# UPF0102 protein CL831_04130: a minibinder, residue by residue

The target is UPF0102 protein CL831_04130 from Bacteroidota; the sequence used may be one domain of it. The binder is a 68-residue minibinder with a helix near its start, followed by strands joined by loops. Every pose and every effect on this page is computed by a structural model; they are likely, but no experiment has checked them.

Target sequence: MKMTSSETGRRGELFAEKYLQSIGFKIIDKNWRWRKCEIDIVAIHNGMVVFLEVKTRGSRAIDEGVVVKQGQRQRIVVAASAYLAMKVTGNIECRFDVVRVRMSKGGWRLDHIQDVFEGASI

Starting design: MIDYDELVKEKLEEEGYTPLSDVRYVAYNGPVIQRVLVIDKDGNYYYAFTVFDEDDNVTIIDLQPYKV

Backbone model:
Amino acid sequence: MKMTSSETGRRGELFAEKYLQSIGFKIIDKNWRWRKCEIDIVAIHNGMVVFLEVKTRGSRAIDEGVVVKQGQRQRIVVAASAYLAMKVTGNIECRFDVVRVRMSKGGWRLDHIQDVFEGASI
Amino acid sequence: MIDYDELVKEKLEEEGYTPLSDVRYVAYNGPVIQRVLVIDKDGNYYYAFTVFDEDDNVTIIDLQPYKV
């Protein structure tokens, strides 16, 4: 049966979650919305809060990497700050990761890019 | 909702291996591979490695002996 792009996206998200759990991430929230921004996954890993975007769109075109545009970065940082203020208190370190998952003829492929907002402070 | 862990375990059991661990999803900026500790009928331990295709079929791509 032919897999739709919507169905591919859902399966990719499941693989991303399974991967994260396998490497010790404890997922504490999913699809958390703040204003015009959504944080796909919030997790705890090694005592740090990790905010993750999961890119699972079924495009077979070469994605030019996982660069987050400056405007989107600002919205994500604001959303993450709101999350910490509302759900987590204290001086806990955080970072932002991107997980890209796609199906190709050779099977599922995944790239995990850690700390894409290197040096950002919330 | 498809239980991918179950699909992996079912394939391993079909091939004569008893899963002893949870399914671990290993990715190395590349293919998503599942790793499972298994025992065969002769009592030999292996790490079994699998992949999924587009149709959710499981293929065992490697077996590496594991010493307990």
């Amino acid at each position: 049966m032919k897999m739709t792009s919507s169905e591919t996206g859902r399966r990719g998200e499941l693989f991303a979650e399974k991967y994260l759990q396998s490497i010790g991430f404890k997922i504490i929230d999913k699809n958390w919305r703040w204003r015009k921004c959504e944080i796909d996954i919030v997790a705890i890993h090694n005592g740090m809060v990790v905010f993750l975007e999961v890119k699972t769109r079924g495009s077979r075109a070469i994605d030019e990497g996982v660069v987050v545009k400056q405007g989107q970065r600002q919205r994500i940082v604001v959303a993450a700050s709101a999350y910490l203020a509302m759900k987590v208190t204290g001086n806990i370190e955080c970072r932002f990761d991107v997980v890209r998952v796609r199906m190709s003829k050779g099977g599922w492929r995944l790239d995990h890019i850690q700390d894409v907002f290197e040096g950002a402070s919330i | 909702m498809i239980d991918y862990d179950e699909l992996v375990k079912e394939k391993l059991e079909e091939e004569g291996y008893t899963p002893l661990s949870d399914v671990r999803y290993v990715a190395y900026n590349g293919p998503v591979i599942q790793r499972v500790l298994v025992i065969d009928k002769d009592g030999n331990y292996y790490y079994a490695f699998t992949v999924f295709d587009e149709d959710d079929n499981v293929t065992i791509i490697d077996l590496q002996p594991y010493k307990v």

The starting design has no settled seat. The model cannot place it on the target with confidence, so no contact can be assigned to any of its residues. Each variant below is built from the working design, meaning the best-ranked design so far, and replaces it only if it ranks higher.

## The first two strands and the turn between them

The first variant combines R24H in strand 1 with P31A and Q34E in strand 2. None of the three original residues has a known partner on the target. Together the replacements are predicted to be damaging, and the working design stays as it was. The new pose is no clearer than the old one, so the contacts offer no reason for the drop.

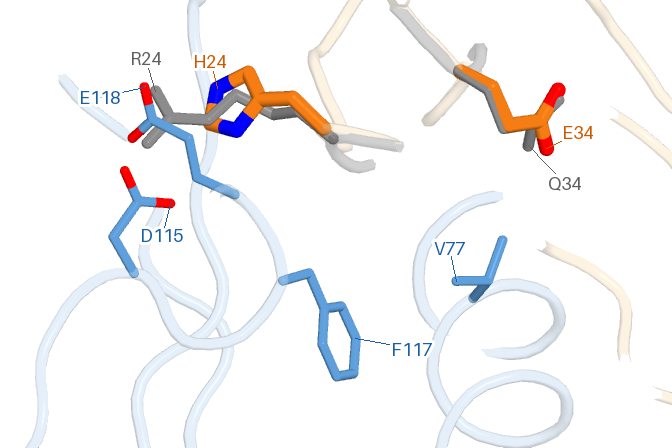
Close-up of Q34E and R24H, with the old binder laid onto the new pose: old side chains gray, new ones orange, and target residues V77, D115, F117 and E118 blue. Each close-up shows one of several predicted models, with close polar atoms joined by dashes; the text goes by what most predictions agree on, which may be fewer bonds.

Next come three neighbors in strand 1: R24Y, Y25M and A27S. Again the old residues have no contacts that can be read. The modelled interface deteriorates, and the replacements are dropped. The binder still lacks a reliable position, which leaves the separate effects of the three side chains unknown.

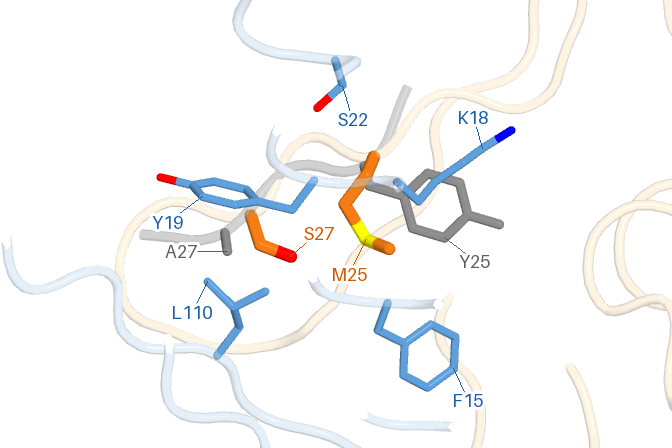
Close-up of Y25M and A27S, with target residues F15, K18, Y19, S22 and L110.

A27N is a single replacement in the same strand, trading a small nonpolar side chain for a polar one that can hydrogen bond. It too is predicted to be damaging in this setting, and A27 is kept. Asparagine has gained no identifiable partner, because the pose remains uncertain.

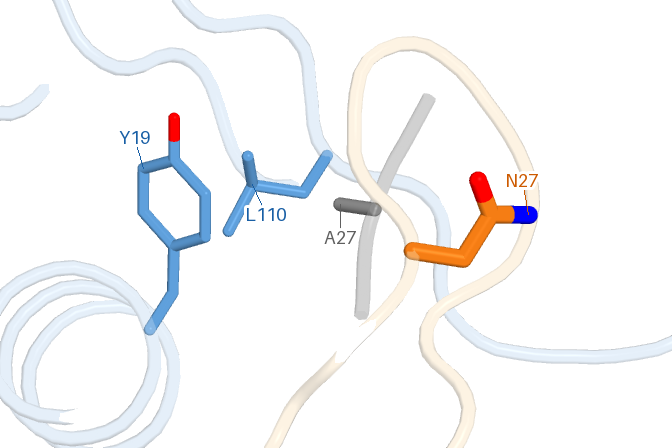
Close-up of A27N, with target residues Y19 and L110.

G30F changes the loop between strands 1 and 2, putting a large aromatic side chain where there was none. The model ranks this variant below the working design, so G30 remains. No contact accounts for the result. One possible reason is that glycine gives a loop freedom that a bulky residue takes away.

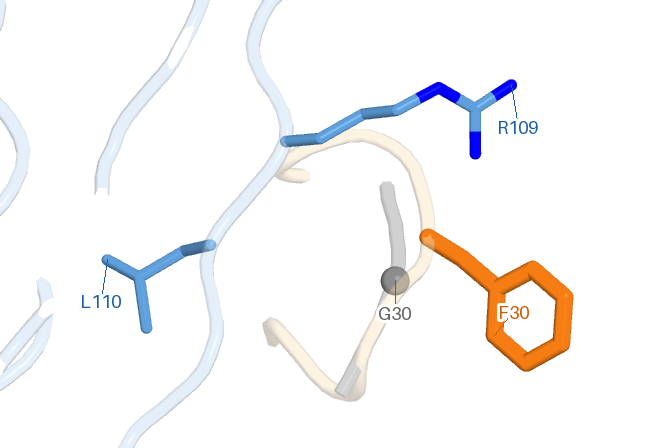
Close-up of G30F, with target residues R109 and L110.

## Helix 1 and the start of strand 2

D5N moves to helix 1 and removes a negative charge while keeping the side chain's size. What D5 faces on the target is not yet known. The replacement is predicted to be damaging, and D5 stays. The loss of charge may matter, but with no trusted pose there is no partner to name.

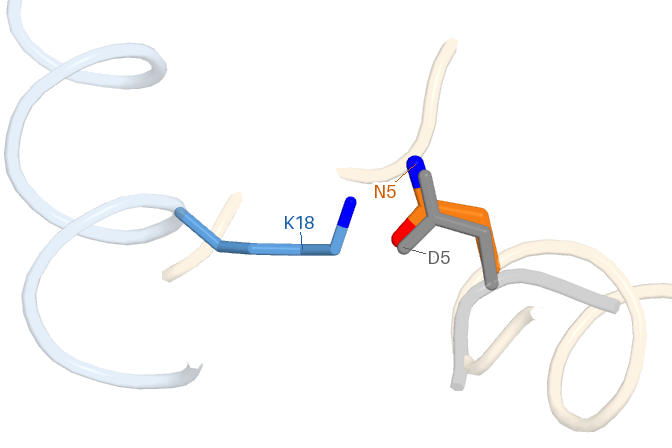
Close-up of D5N, with target residue K18.

P31W returns to the first position of strand 2, replacing proline with the largest aromatic side chain. The old P31 has no assigned contact. This replacement is predicted to be strongly advantageous, and W31 is carried forward. The binder now has a confident pose, in which W31 lies against the target's G106, G107 and R109. A likely reason is that a broad aromatic surface can cover a stretch of small glycines and also rest against the arginine.

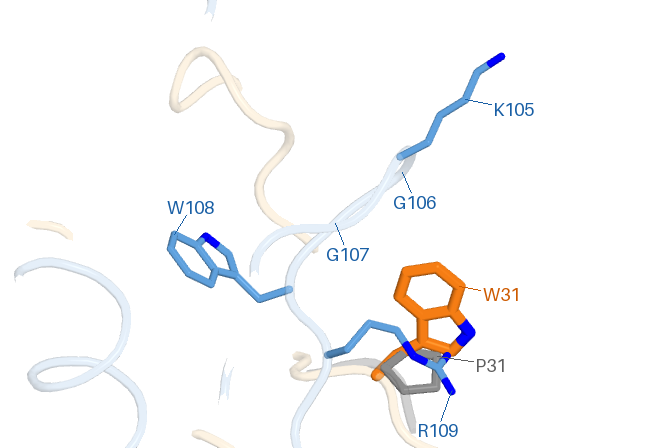
Close-up of P31W, with target residues K105, G106, G107, W108 and R109.

With a pose to read, the next variant can be described by what it puts at risk. It combines D5N, R24Q and V32P. In the working design, D5 forms a salt bridge with the target's K18, and the R24 side chain hydrogen bonds to the backbone of the target's S22. V32 pairs backbone to backbone with the target's W108 and also touches W108 and L110 through its side chain. The combination is predicted to be severely damaging, and all three original residues are kept. The confident pose disappears. Asparagine cannot replace the charge of D5, and proline is generally a poor fit in a paired strand, but the variant does not show which replacement does the harm.

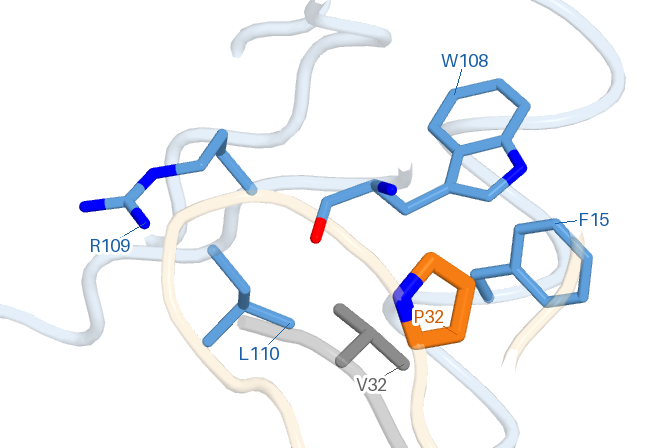
Close-up of V32P, with the variant laid onto the earlier design's pose and target residues F15, W108, R109 and L110.

## Facing the target's helices

A27F places a large aromatic side chain at a strand 1 position where alanine touches only the target's Y19. The replacement is predicted to be tolerated, ranking level with the working design, which keeps A27. F27 reaches K18, Y19, S22 and L110 of the target. Elsewhere, the D5 salt bridge with K18 and the R24 hydrogen bond to S22 are lost, as is the contact between the binder's Y4 and the target's F15. The wider contact at position 27 probably does no more than offset those losses.

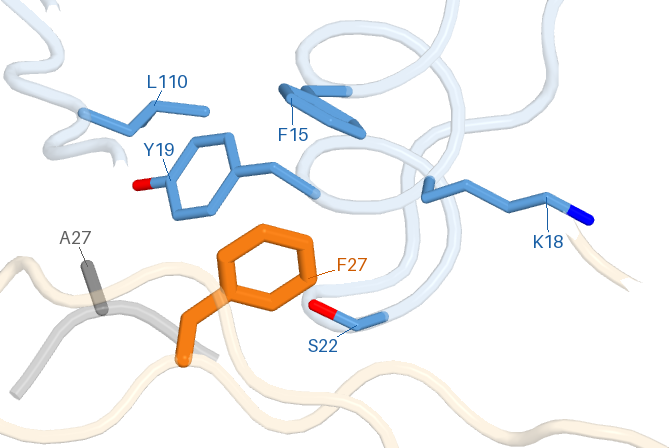
Close-up of A27F, with target residues F15, K18, Y19, S22 and L110.

The next variant joins Y4L in helix 1, A27N in strand 1 and D55N in a later loop. Y4 hydrogen bonds to the target's R11 and rests on R11, L14 and F15. A27 touches Y19, and D55 hydrogen bonds to the backbone of M1. The set is predicted to be advantageous, and all three replacements join the working design. L4 gives up the hydrogen bond but keeps the same three neighbors. N27 still touches Y19, and its side chain now bonds to the backbone of L110; N55 bonds to the backbone of both M1 and K2. The added polar contacts may help, though the gain cannot be assigned to any one replacement. A27N ranked lower when it was tried alone on the unplaced starting design, so its effect seems to depend on its setting.

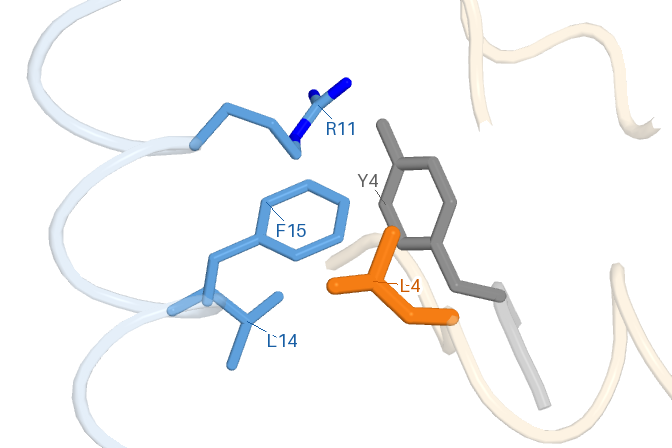
Close-up of Y4L, with target residues R11, L14 and F15.

I2S, L4V and Y25K are tried together. I2 rests on the target's R11, and L4 covers R11, L14 and F15. The Y25 side chain lies against F15 and K18, while its backbone hydrogen bonds to S22. The modelled interface deteriorates sharply, the confident pose is lost, and the working design is unchanged. Two replacements shrink nonpolar side chains, and the third brings a positive charge close to the target's own K18. Any of these could contribute.

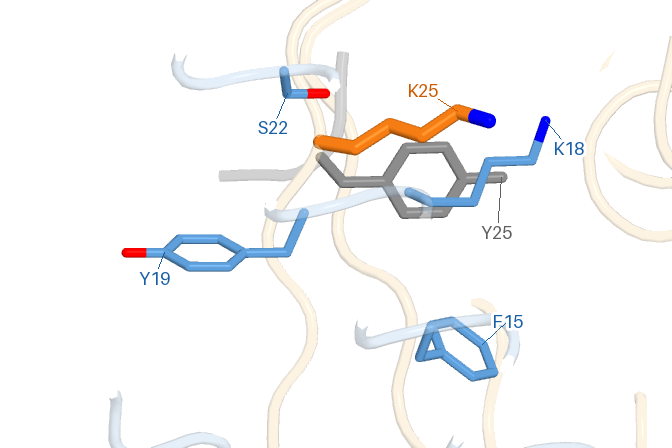
Close-up of Y25K, with the variant laid onto the earlier design's pose and target residues F15, K18, Y19 and S22.

Another variant combines L4Y, N27A and W31A. The first two restore earlier residues; the third removes the large aromatic side chain, which now touches the target's S104, G106, G107 and R109. This combination is predicted to be highly damaging and is not adopted. Y4 regains its hydrogen bond to R11 but keeps only F15 as a packing neighbor, and A27 still touches Y19. A31 makes only marginal contact with W108 and R109. Y4 and A27 were both present in an earlier working design that had W31, so the loss of the tryptophan is the likeliest main cause, though it is not isolated here.

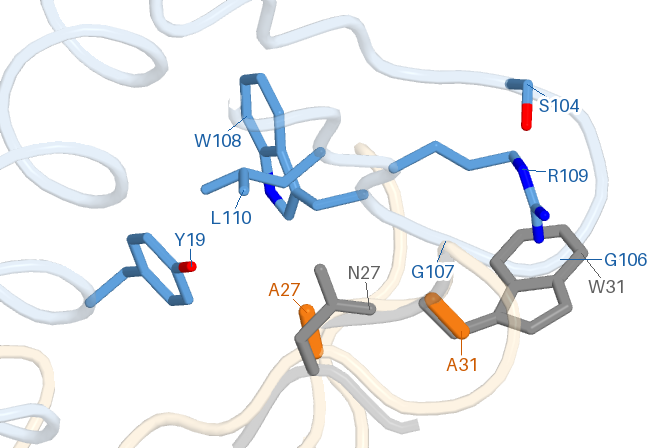
Close-up of W31A and N27A, with target residues Y19, S104, G106, G107, W108, R109 and L110.

## The strand 1 edge and the salt bridge

R24L, V26E and K67E are introduced together. The R24 side chain hydrogen bonds to the backbone of the target's S22, while V26 and K67 have no lasting contact with the target. The set is predicted to be advantageous, and all three replacements are carried forward. L24 swaps the hydrogen bond for nonpolar contact with S22. E26 and E67 still touch nothing consistently, so the contacts do not explain the improvement or show how it is shared.

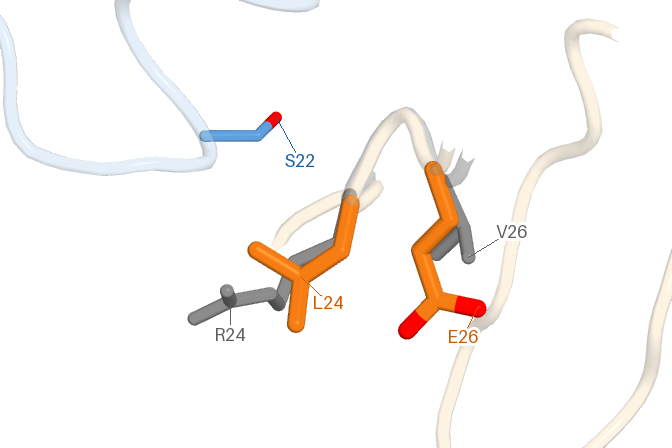
Close-up of R24L and V26E, with target residue S22.

The following variant contains L24A, Y25R and E54D. L24 touches S22, Y25 has its contacts with F15, K18 and S22, and E54, in a loop, lies against the target's M103. The outcome is predicted to be severely damaging, with no dependable pose left, and none of the changes is kept. Replacing an aromatic residue with a positively charged one beside K18 is a plausible problem, but the two shortened side chains may also contribute.

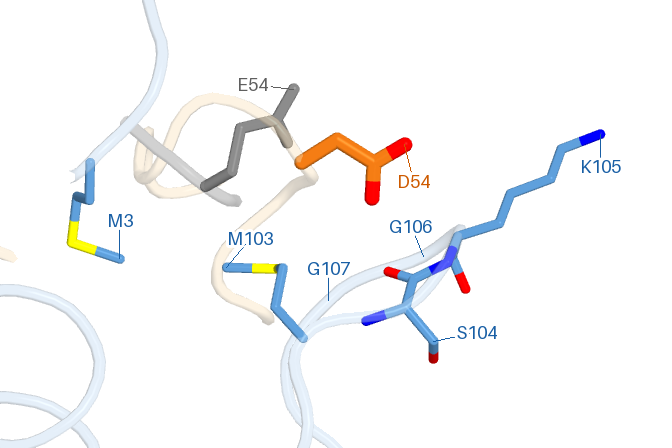
Close-up of E54D, with target residues M3, M103, S104, K105, G106 and G107.

D5Q is tested alone. D5 still forms its salt bridge with the target's K18, and glutamine is polar but uncharged. The model predicts a large loss, the binder's placement becomes uncertain, and D5 is retained. Because nothing else changes, the result points to position 5 itself. The likely reason is that glutamine cannot supply the negative charge that suits a lysine.

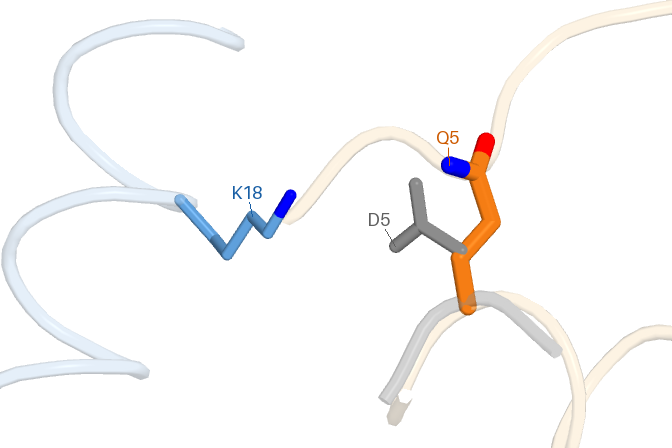
Close-up of D5Q, with target residue K18.

## The aromatic seat and its surroundings

L4F, W31Y and N55D form the next variant. L4 touches L14 and F15, W31 covers S104, G107 and R109, and N55 has only faint contact with M1 and K2. The modelled interface is worse, and the working design keeps all three residues. F4 adds contact with the target's W108. Y31 hydrogen bonds to R109 and touches G106, but gives up S104 and G107, while D55 has no lasting contact. The smaller aromatic surface at position 31 may be one cost, although the replacements are not separated.

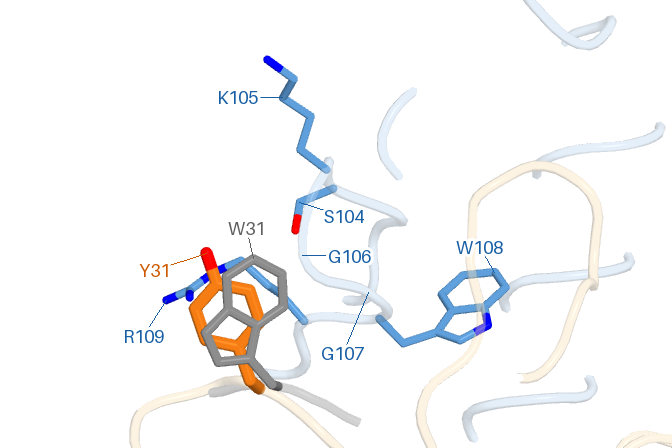
Close-up of W31Y, with target residues S104, K105, G106, G107, W108 and R109.

L24I exchanges one nonpolar side chain for another of the same size but different shape, at the position that touches S22. The replacement is predicted to be tolerated, with no real change in rank, and L24 remains. I24 meets S22 only lightly, which suggests that this contact contributes little by itself.

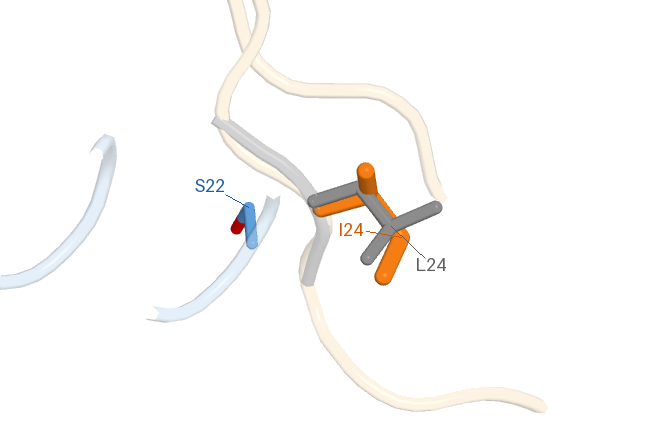
Close-up of L24I, with target residue S22.

L24E, V32I and E54K come as a group. L24 touches S22; V32 lies against F15, W108 and L110 and keeps its backbone pairing with W108; E54 rests on M103. Together they are predicted to be damaging, and the working design does not change. Yet E24 hydrogen bonds to S22, I32 keeps the old contacts and adds R109, and K54 still touches M103. The listed contacts do not explain the lower rank.

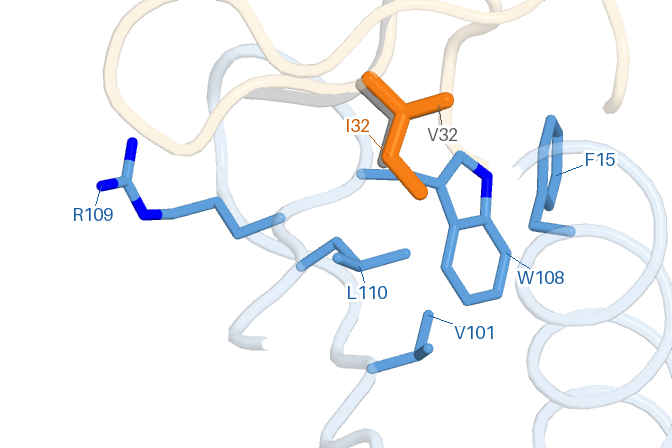
Close-up of V32I, with target residues F15, V101, W108, R109 and L110.

N55D is now tried alone, at the loop position that lightly touches the target's M1 and K2. It is predicted to be tolerated, ranking level with the working design, and N55 is kept. D55 retains a faint contact with M1 only. This also suggests that N55D was not the main cost when it was combined with L4F and W31Y.

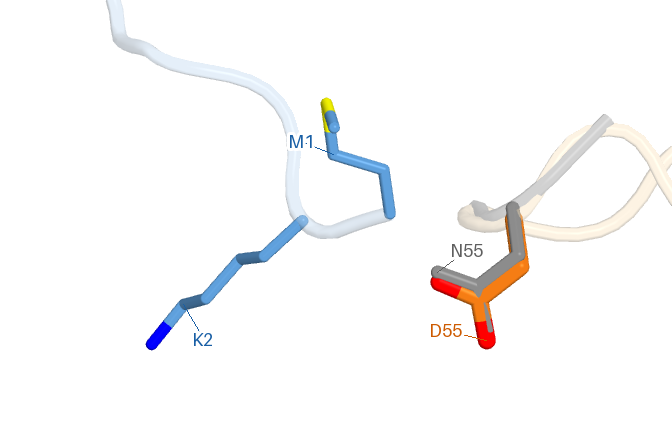
Close-up of N55D, with target residues M1 and K2.

The best design overall is therefore the working design that carries Y4L, R24L, V26E, A27N, P31W, D55N and K67E. It is predicted to be far better than the starting design, and its modelled pose is confident.

Final design: MIDLDELVKEKLEEEGYTPLSDVLYENYNGWVIQRVLVIDKDGNYYYAFTVFDENDNVTIIDLQPYEV

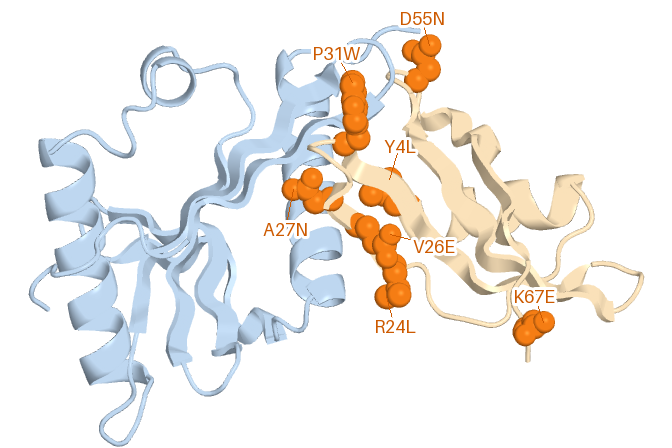
The whole final complex, with the target pale blue, the binder pale orange, and the side chains that differ from the start shown as orange spheres.

## What this target wants from a binder

The predictions favor a large aromatic side chain at position 31, against the target's S104, G107 and R109. Tryptophan brings the clearest gain; the variants with alanine or tyrosine there rank lower, though always alongside other changes.

Position 5 favors a negative charge facing K18. Asparagine and glutamine each rank lower when tried alone. The A27F variant holds level without the salt bridge, but it still carries D5, so the charge may matter more than one fixed contact.

Position 25 appears to favor tyrosine, next to F15 and K18. Lysine and arginine occur only in combinations that lose the pose, so a positive charge there is best avoided, with some doubt. Position 4 favors a nonpolar side chain against L14 and F15. Leucine is part of a gain, but tyrosine also works in an earlier design.

Position 32 favors a nonpolar residue suited to a strand, since it pairs with W108 and touches F15 and L110. Proline looks like a poor choice, and isoleucine is unresolved. At position 27, asparagine can touch Y19 and bond to the backbone of L110, although alanine and phenylalanine also support a confident pose.

Positions 24 and 55 are more forgiving: leucine and isoleucine rank level at 24, as do asparagine and aspartate at 55. Around this core, the final model also has D56 in a salt bridge with R11, F52 against F15, and backbone hydrogen bonds from N29 to R109 and from G30 to L110. These are worth preserving, though of the four only G30 was varied, and only before the pose was clear.